# Notebook: a nanobody against a RelE/ParE family toxin

## The starting design and how it sits

The target is a type II toxin-antitoxin system toxin of the RelE/ParE family, from Chloroflexota; the sequence used may be one domain of it. The binder is a nanobody. Every structure and outcome here was computed, not measured: the calls are in silico predictions, read from how a model judged each interface. Residues are numbered sequentially along each chain.

Target sequence: MAYRVELLRTAAKELERLPTEAKQAVRRAIAALADDPRPRGSRKLAGGHDYYRIRIGDDRVLYEVRARQVLVLLIAVGHRRDIYR

Starting binder sequence: QVQLQESGGGLVQAGGSLRLSCAASGTFLNILSMGWYRQAPGKEREFVATIIDDDDTDYADSVKGRFTISRDNAKNTVYLQMNSLKPEDTAVYYCAVSVLQRGRIVGPTSYWGQGTQVTVSS

Backbone model:
């Protein structure tokens, strides 16, 4: 079953600020989450909730999997030096 | 509410080492990142190091190779091993955390601990 992928407004703005090639790579990874919300190389973040991170080069995508709603919600997108600070 | 307790600061000679600790407690369970910032007298607070989970780390260029951040997720505790200390490392070191709440990142700029003084003598 395909997940619906939505972005928080802030995550959408962050995605648009990426350089063109990075933006395209991140968009492909985000689109793939619809078919597989826990792809190889994803990591579940600590804390007992369904928050995940994927790495695309120096960029990170943070998202939540809401399995009951069949929804992936993108929380943040950005360079690792920016997104953690 | 997040409560942060830093410890491990002190006075050390140049070339020496210190290990800082910070325990996070409160009603939150979704800590995204834990990290350290520092503020020297007359300067702005600056980033030192951050860790997500136990392996996704980043460091300020000025401390790379000398400082190591680590985290014990079971204790919600972050550590900063500070080696090869220089007088320029003298500062108050602040622990900070970012949390995921209701689909949003909160912190680290919202609230800090009281800090722990590190003084490196020449």

In the starting model, the target offered a nonpolar patch ringed by arginines. The binder's CDR1 placed Asn30 against the target's Tyr51 and Leu32 against its Leu62. CDR2 carried a run of acids: Asp54, Asp55 and Asp56 formed salt bridges with the target's Arg43, Arg55 and Arg60 respectively, and Asp58 paired with both Arg81 and Arg85. Ile52 lay on the target's Tyr84, and the backbone of Thr57 hydrogen-bonded to Arg80. From CDR3, Leu100 covered the target's Tyr51 and Ile75, Ile105 met Leu62, and Pro108 met Arg85. Framework residue Phe47 also rested on Arg85, while the binder's Lys64 sat close to the target's Arg81, a pairing of like charges.

## CDR3 at Gly103

The sequence containing G103V was predicted to bind the target with about unchanged tightness, so the starting design remained the parent. Gly103 had made only light contact with the target's Leu8, Tyr51 and Ile75. Val103 held no steady contact, and the modelled pose shifted. Binder residues Phe47 and Ile52 lost their places on the target's Arg85 and Tyr84, while Leu29 moved onto Tyr51 and Asn30 hydrogen-bonded to the backbone of Ala46. These gains and losses may roughly have cancelled.

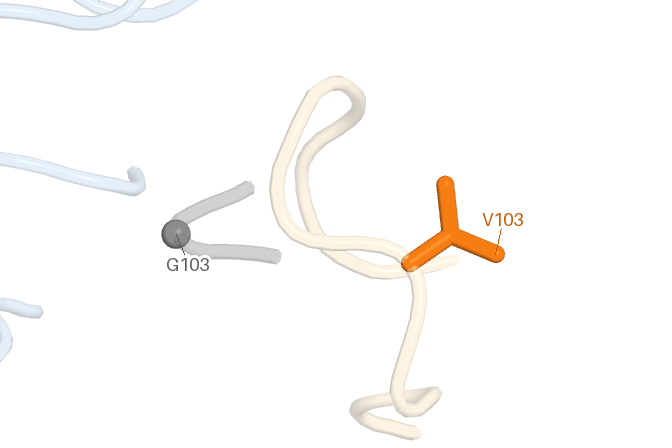
G103V, with the old side chain in gray and the new one in orange; target residues would be blue, but none is close enough to be drawn. In every panel, a dashed line is a polar contact in that particular model; the text counts only contacts that most of the models share.

## The acidic stretch of CDR2

It was D56S that was evaluated next, and the resulting binder was predicted to be a tighter one than the parent; it became the new parent. Asp56 had formed a salt bridge with the target's Arg60. Ser56 kept a hydrogen bond to that arginine and also touched Arg80, while the binder's Asp54 switched its salt bridge from Arg43 to Arg60. One plausible reason is that a small polar side chain eased the crowding of negative charge in this loop without leaving Arg60 unpaired.

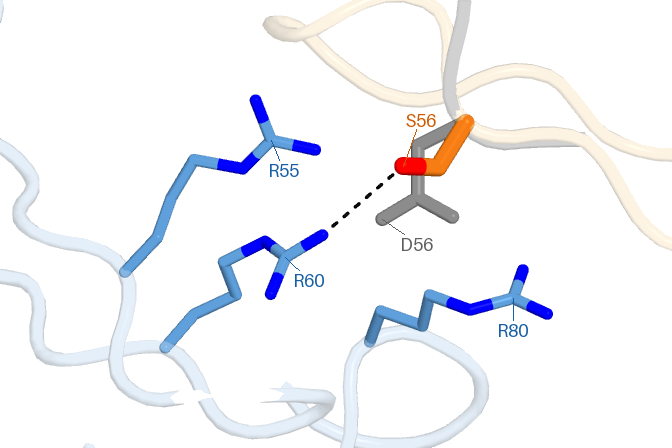
D56S beside the target's Arg55, Arg60 and Arg80.

Here was the call for D54K + S56W: predicted binding was far down, and the parent stayed. In the parent, Asp54 had paired with the target's Arg55 and Arg60 and lain against Arg53, with Ser56 beside Arg60 and Arg80. The model found no reliable placement for the double mutant. Lysine would put positive charge among arginines, and tryptophan is far bulkier than serine; either could have done the harm, and this step cannot separate them.

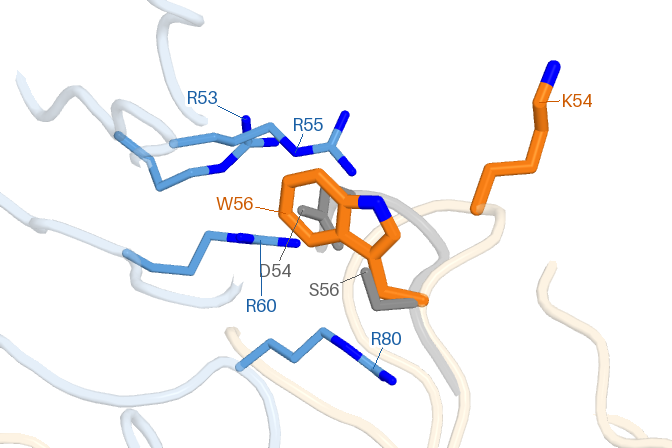
D54K and S56W beside the target's Arg53, Arg55, Arg60 and Arg80.

## CDR1 and CDR3 over the nonpolar patch

After S33L + L100Y, the binder likely bound far more loosely, and the parent was kept. Ser33, in CDR1, had rested on the target's Tyr84; Leu100, in CDR3, had covered Tyr51, Leu62 and Ile75. With both changed, the model gave no pose worth trusting. The larger leucine at 33 may have crowded its surroundings, and tyrosine brought a polar hydroxyl to a nonpolar site, but the two effects remain tangled.

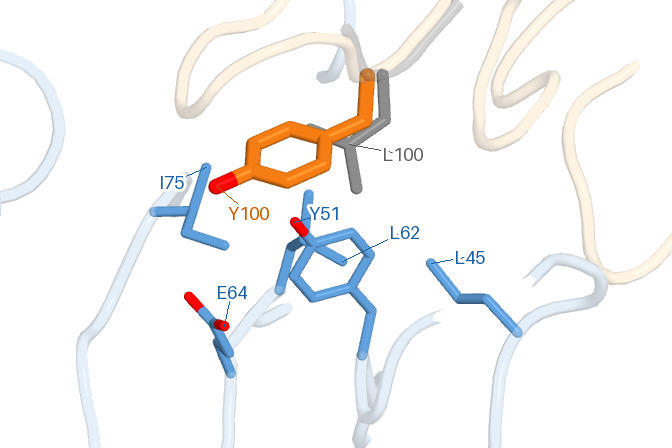
L100Y beside the target's Leu45, Tyr51, Leu62, Glu64 and Ile75.

The complex formed by the target and the binder bearing G107E was likely little different from the parent complex, so the parent did not change. Gly107, in CDR3, had only grazed the target's Tyr84, and Glu107 only grazed Leu8 and Ile75. Elsewhere, the binder's Asp54 and Asp58 gained salt bridges with the target's Arg53 and Arg81, but Ile105 came away from Leu62 and Tyr84, and Pro108 from Arg85. Added charge pairs may have offset lost nonpolar contact.

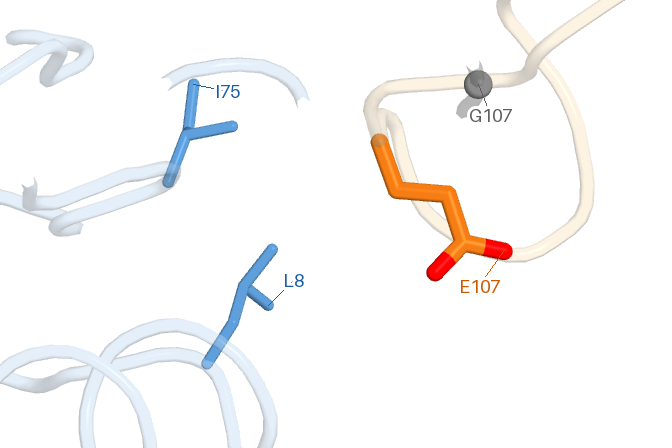
G107E beside the target's Leu8 and Ile75.

## CDR1 at position 30

The sequence containing N30Y was predicted to bind the target far more tightly, and it became the parent. Asn30 had made only slight contact with the target's Ala46, Gly47, His49 and Tyr51. Tyr30 settled against Leu45, and the neighbouring Leu29 came to rest on Tyr51. A hydrogen bond from the binder's Asp53 to the target's Tyr84 was lost. The likely advantage is the aromatic ring, which offers far more nonpolar surface to a leucine than asparagine can.

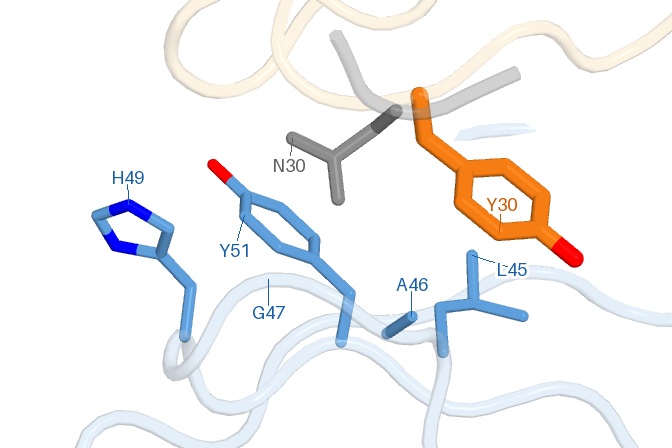
N30Y beside the target's Leu45, Ala46, Gly47, His49 and Tyr51.

## CDR3 at positions 98 and 105

It was I105T that was evaluated, and the resulting binder was predicted to be far looser than the parent, which stayed in place. Ile105 had nestled among the target's Leu62, Ile75 and Tyr84. Thr105 kept no steady contact there, and the pose shifted; the binder's Ser33 left Tyr84, and Phe47 moved from Arg85 to Arg81. A hydroxyl is a probable poor fit for this greasy pocket.

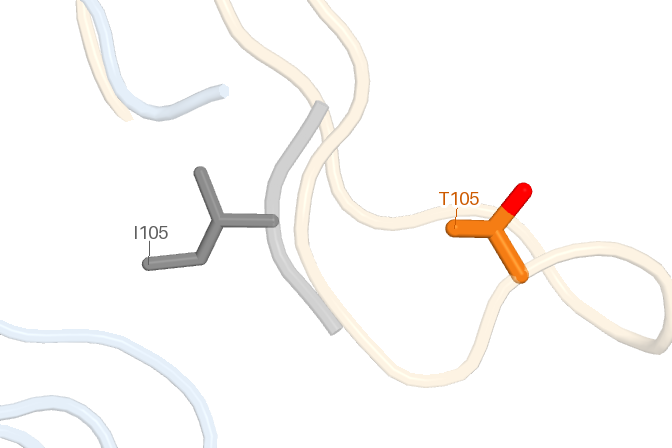
I105T, with no target residue close enough to be drawn.

Here was the call for S98A + I105V: predicted binding was up, and the double mutant became the parent. Ser98 had hydrogen-bonded to the backbone of the target's Tyr84; Ala98 gave that up and lay against Tyr84 instead. Val105 touched Leu62, Ile75, Ala76 and Tyr84 more lightly than isoleucine had touched its partners. Valine, about the size of threonine, at least stays nonpolar. The contacts do not otherwise explain the gain, and credit cannot be divided between the two mutations.

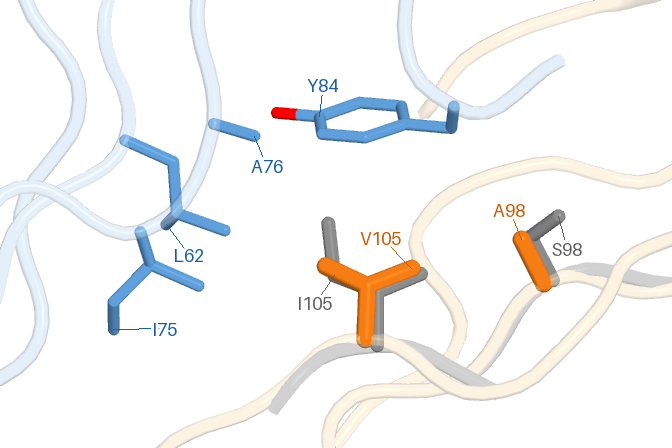
S98A and I105V beside the target's Leu62, Ile75, Ala76 and Tyr84.

## CDR2 at positions 56 and 52

After S56H, the binder likely bound far more loosely, and the parent was retained. Both Ser56 and His56 lay against the target's Arg80, so the damage showed elsewhere: the binder's Ser33 left Tyr84, Phe47 left Arg85, and Asp58 lost its salt bridge with Arg85. The bulkier histidine ring may have pushed the surrounding contacts out of register.

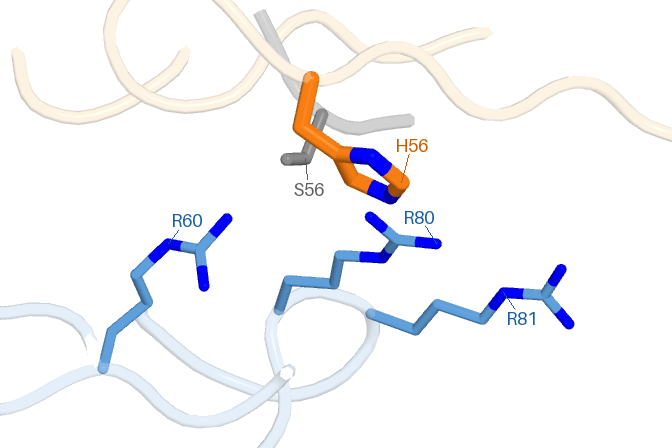
S56H beside the target's Arg60, Arg80 and Arg81.

The complex formed by the target and the binder bearing I52F + P108Q was likely looser than the parent complex, and the parent stood. Ile52 had touched the target's Arg80, Ile83 and Tyr84; Phe52 kept the first and last but lost Ile83. Gln108, in CDR3, still lay on Arg85 as Pro108 had. The pose shifted, and the binder's Ser56 lost Arg80. The larger phenylalanine may have fitted less well, though the pairing leaves the cause open.

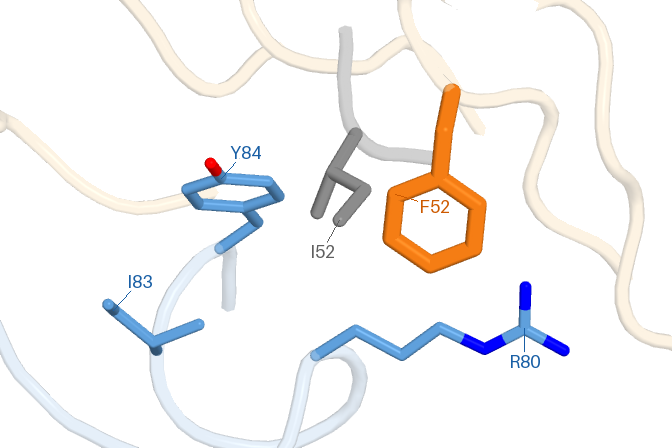
I52F beside the target's Arg80, Ile83 and Tyr84.

## CDR1, with position 98 revisited

The sequence containing Y30N + A98T was predicted to bind the target far more loosely, so the parent was unchanged. Tyr30 had covered the target's Leu45 and Ala46. Asn30 still touched Leu45 and added a hydrogen bond to the backbone of Ala46, while Thr98 rested on Tyr84, as Ala98 had, and hydrogen-bonded to its backbone. The contact pattern looks no poorer, so it does not explain the drop. Loss of the tyrosine ring is a reasonable suspect, but A98T may have contributed.

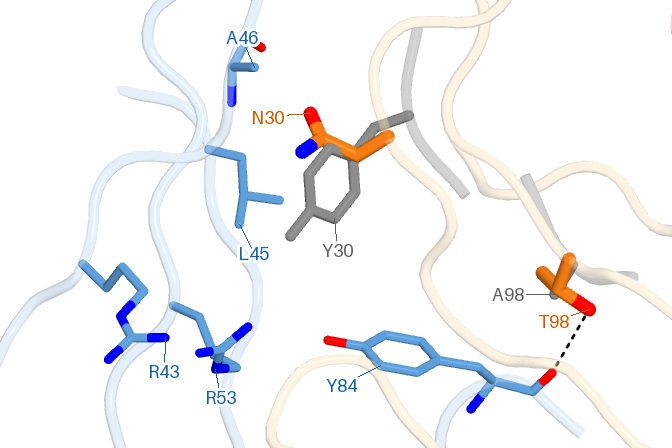
Y30N and A98T beside the target's Arg43, Leu45, Ala46, Arg53 and Tyr84.

It was S33G that was evaluated, and the resulting binder was predicted to be about as tight as the parent, which was kept. Ser33 had rested on the target's Tyr84, and Gly33, with no side chain, made no steady contact. The serine's small contact probably contributed little.

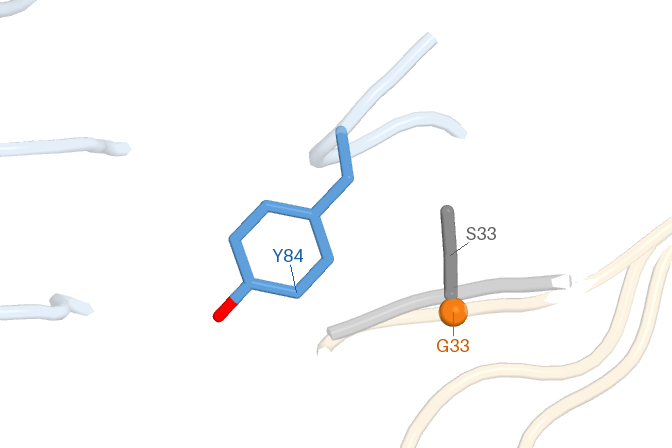
S33G beside the target's Tyr84.

Here was the call for L32W: predicted binding was far down, and the parent stayed. Leu32 had filled a place against the target's Leu62 and Tyr84. With tryptophan there, the model could not settle on a dependable pose. Both side chains are largely nonpolar, so size is the likelier problem.

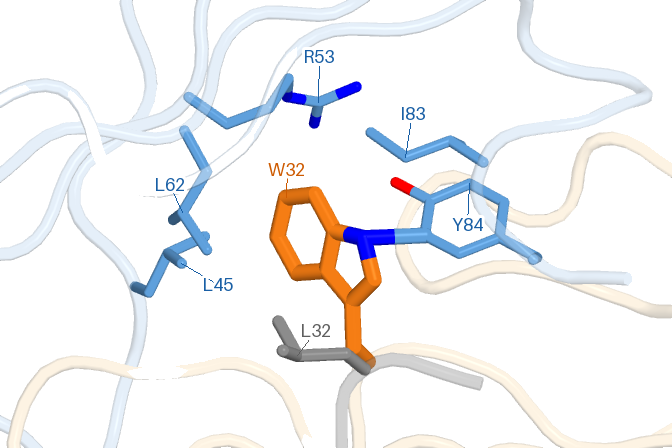
L32W beside the target's Leu45, Arg53, Leu62, Ile83 and Tyr84.

## Around the interface: positions 109, 58 and 52

After T109S, the binder likely bound about as before, and the parent did not change. Neither Thr109 nor Ser109, near the end of CDR3, had steady contact with the target. A similar small hydroxyl side chain away from the contact surface would be expected to matter little.

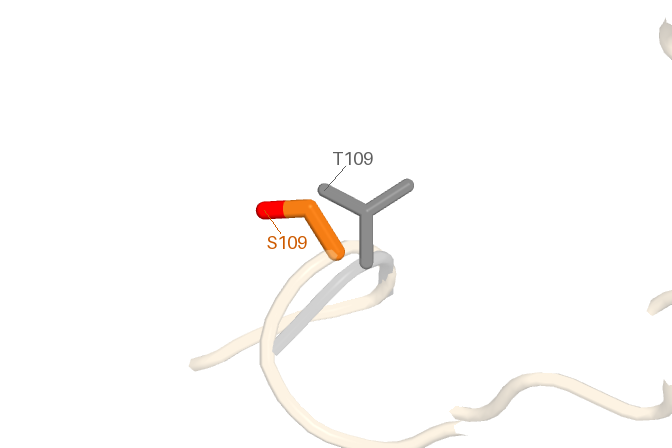
T109S, with no target residue close enough to be drawn.

The complex formed by the target and the binder bearing L32W + D58Q was likely far looser than the parent complex, and the parent was kept. Leu32 had sat on the target's Leu62 and Tyr84, while Asp58 had lain on Arg81 and formed a salt bridge with Arg85. The model offered no trustworthy pose for the pair. Glutamine lacks the charge for a salt bridge, but L32W alone had already brought a large predicted loss, so the cost of D58Q cannot be read here.

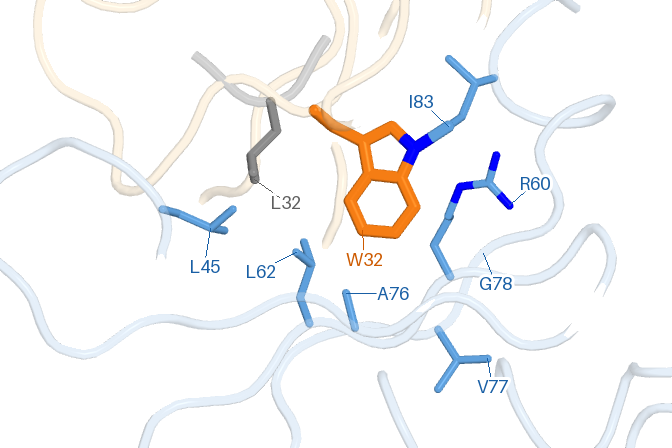
L32W beside the target's Leu45, Arg60, Leu62, Ala76, Val77, Gly78 and Ile83.

The sequence containing I52T was predicted to bind the target with about unchanged tightness, and the parent remained. Ile52 had lain firmly on the target's Arg80, Ile83 and Tyr84; Thr52 touched the same three only lightly. This edge of CDR2 apparently tolerates a smaller, more polar side chain.

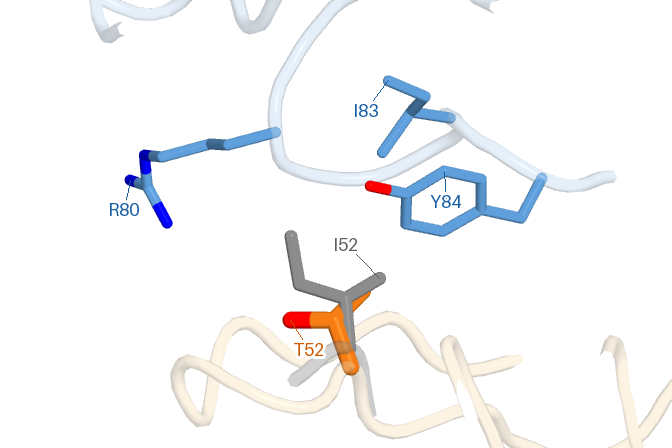
I52T beside the target's Arg80, Ile83 and Tyr84.

## Tyr84 and the Leu45 edge

It was S33R + A98M that was evaluated, and the resulting binder was predicted to be far looser than the parent, which stayed. Ser33 and Ala98 had both rested on the target's Tyr84. The model found no convincing pose once both were replaced. Arginine brings positive charge towards an arginine-rich surface, and both new side chains are much larger; the step does not show which mattered more.

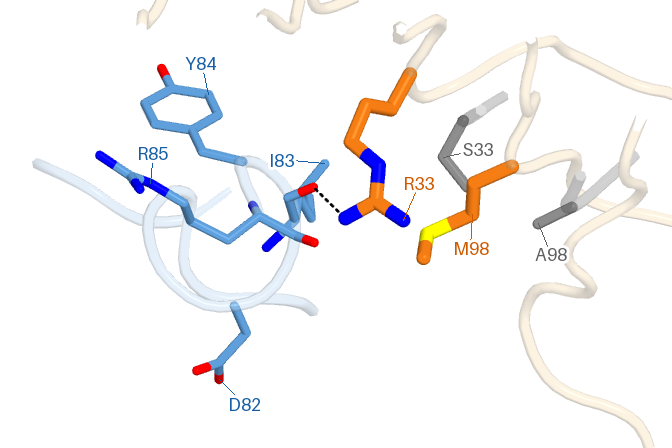
S33R and A98M beside the target's Asp82, Ile83, Tyr84 and Arg85.

Here was the call for Y30D: predicted binding was far down, and the parent was kept. Tyr30 had covered the target's Leu45 and Ala46. Asp30 instead hydrogen-bonded to the backbone of Gly47. The binder's Asp54 gained contact with Arg53 and Arg55, and Ser56 a hydrogen bond to Arg60, yet these did not compensate. A small charged side chain is probably a poor substitute for an aromatic ring beside leucine.

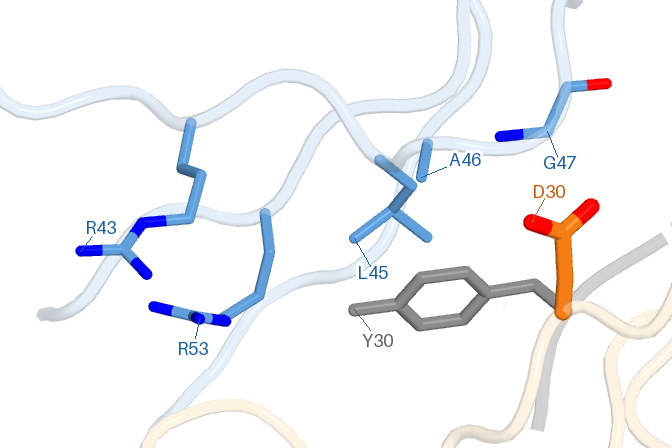
Y30D beside the target's Arg43, Leu45, Ala46, Gly47 and Arg53.

## The final design and what this target wants

The last parent was the best design overall: the starting nanobody with D56S, N30Y, S98A and I105V. Its binding was predicted to be far tighter than the start's, with a confidently modelled interface.

Final binder sequence: QVQLQESGGGLVQAGGSLRLSCAASGTFLYILSMGWYRQAPGKEREFVATIIDDDSTDYADSVKGRFTISRDNAKNTVYLQMNSLKPEDTAVYYCAVAVLQRGRVVGPTSYWGQGTQVTVSS

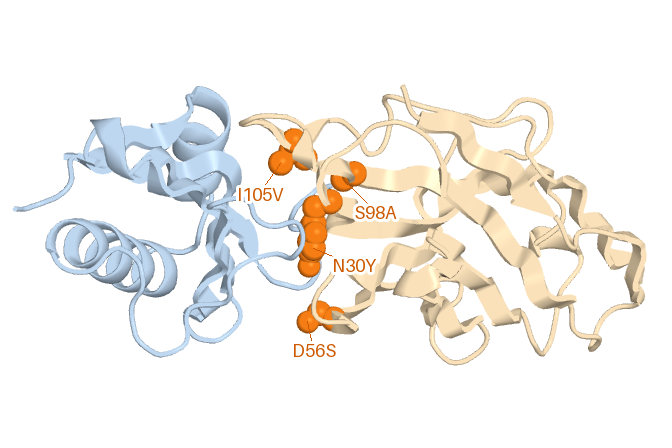
The whole final complex, with the target in pale blue, the binder in pale orange, and the side chains that differ from the start as orange spheres.

For this target, the predictions favor a nonpolar centre with acids around it. In CDR1, position 30 wants a tyrosine against the target's Leu45 and Ala46: aspartate was predicted to be far worse, as was asparagine when paired with A98T. Position 32 wants leucine on Leu62 and Tyr84, not tryptophan. Position 33 can be serine or glycine; leucine and arginine appeared only in failing pairs, so their own cost is uncertain.

In CDR2, acids suit the target's arginines. In the final model, Asp53 pairs with Arg53, Asp54 with Arg60 and Asp58 with Arg85. Lysine at 54 is best avoided on charge grounds, though it was tried only alongside S56W. Position 56 favors small, polar serine over aspartate or histidine. Position 52 accepts isoleucine or threonine, while phenylalanine is doubtful.

In CDR3, position 105 should stay nonpolar: valine came with a predicted gain and threonine with a large loss. Alanine at 98 works beside Tyr84, though its separate worth is unknown. Leu100 still covers Tyr51 and is a sensible residue to keep, but its replacement was never tested alone. Above all, the predictions warn against judging a mutation by its new hydrogen bonds: at position 30, polar contacts did not make up for the lost tyrosine.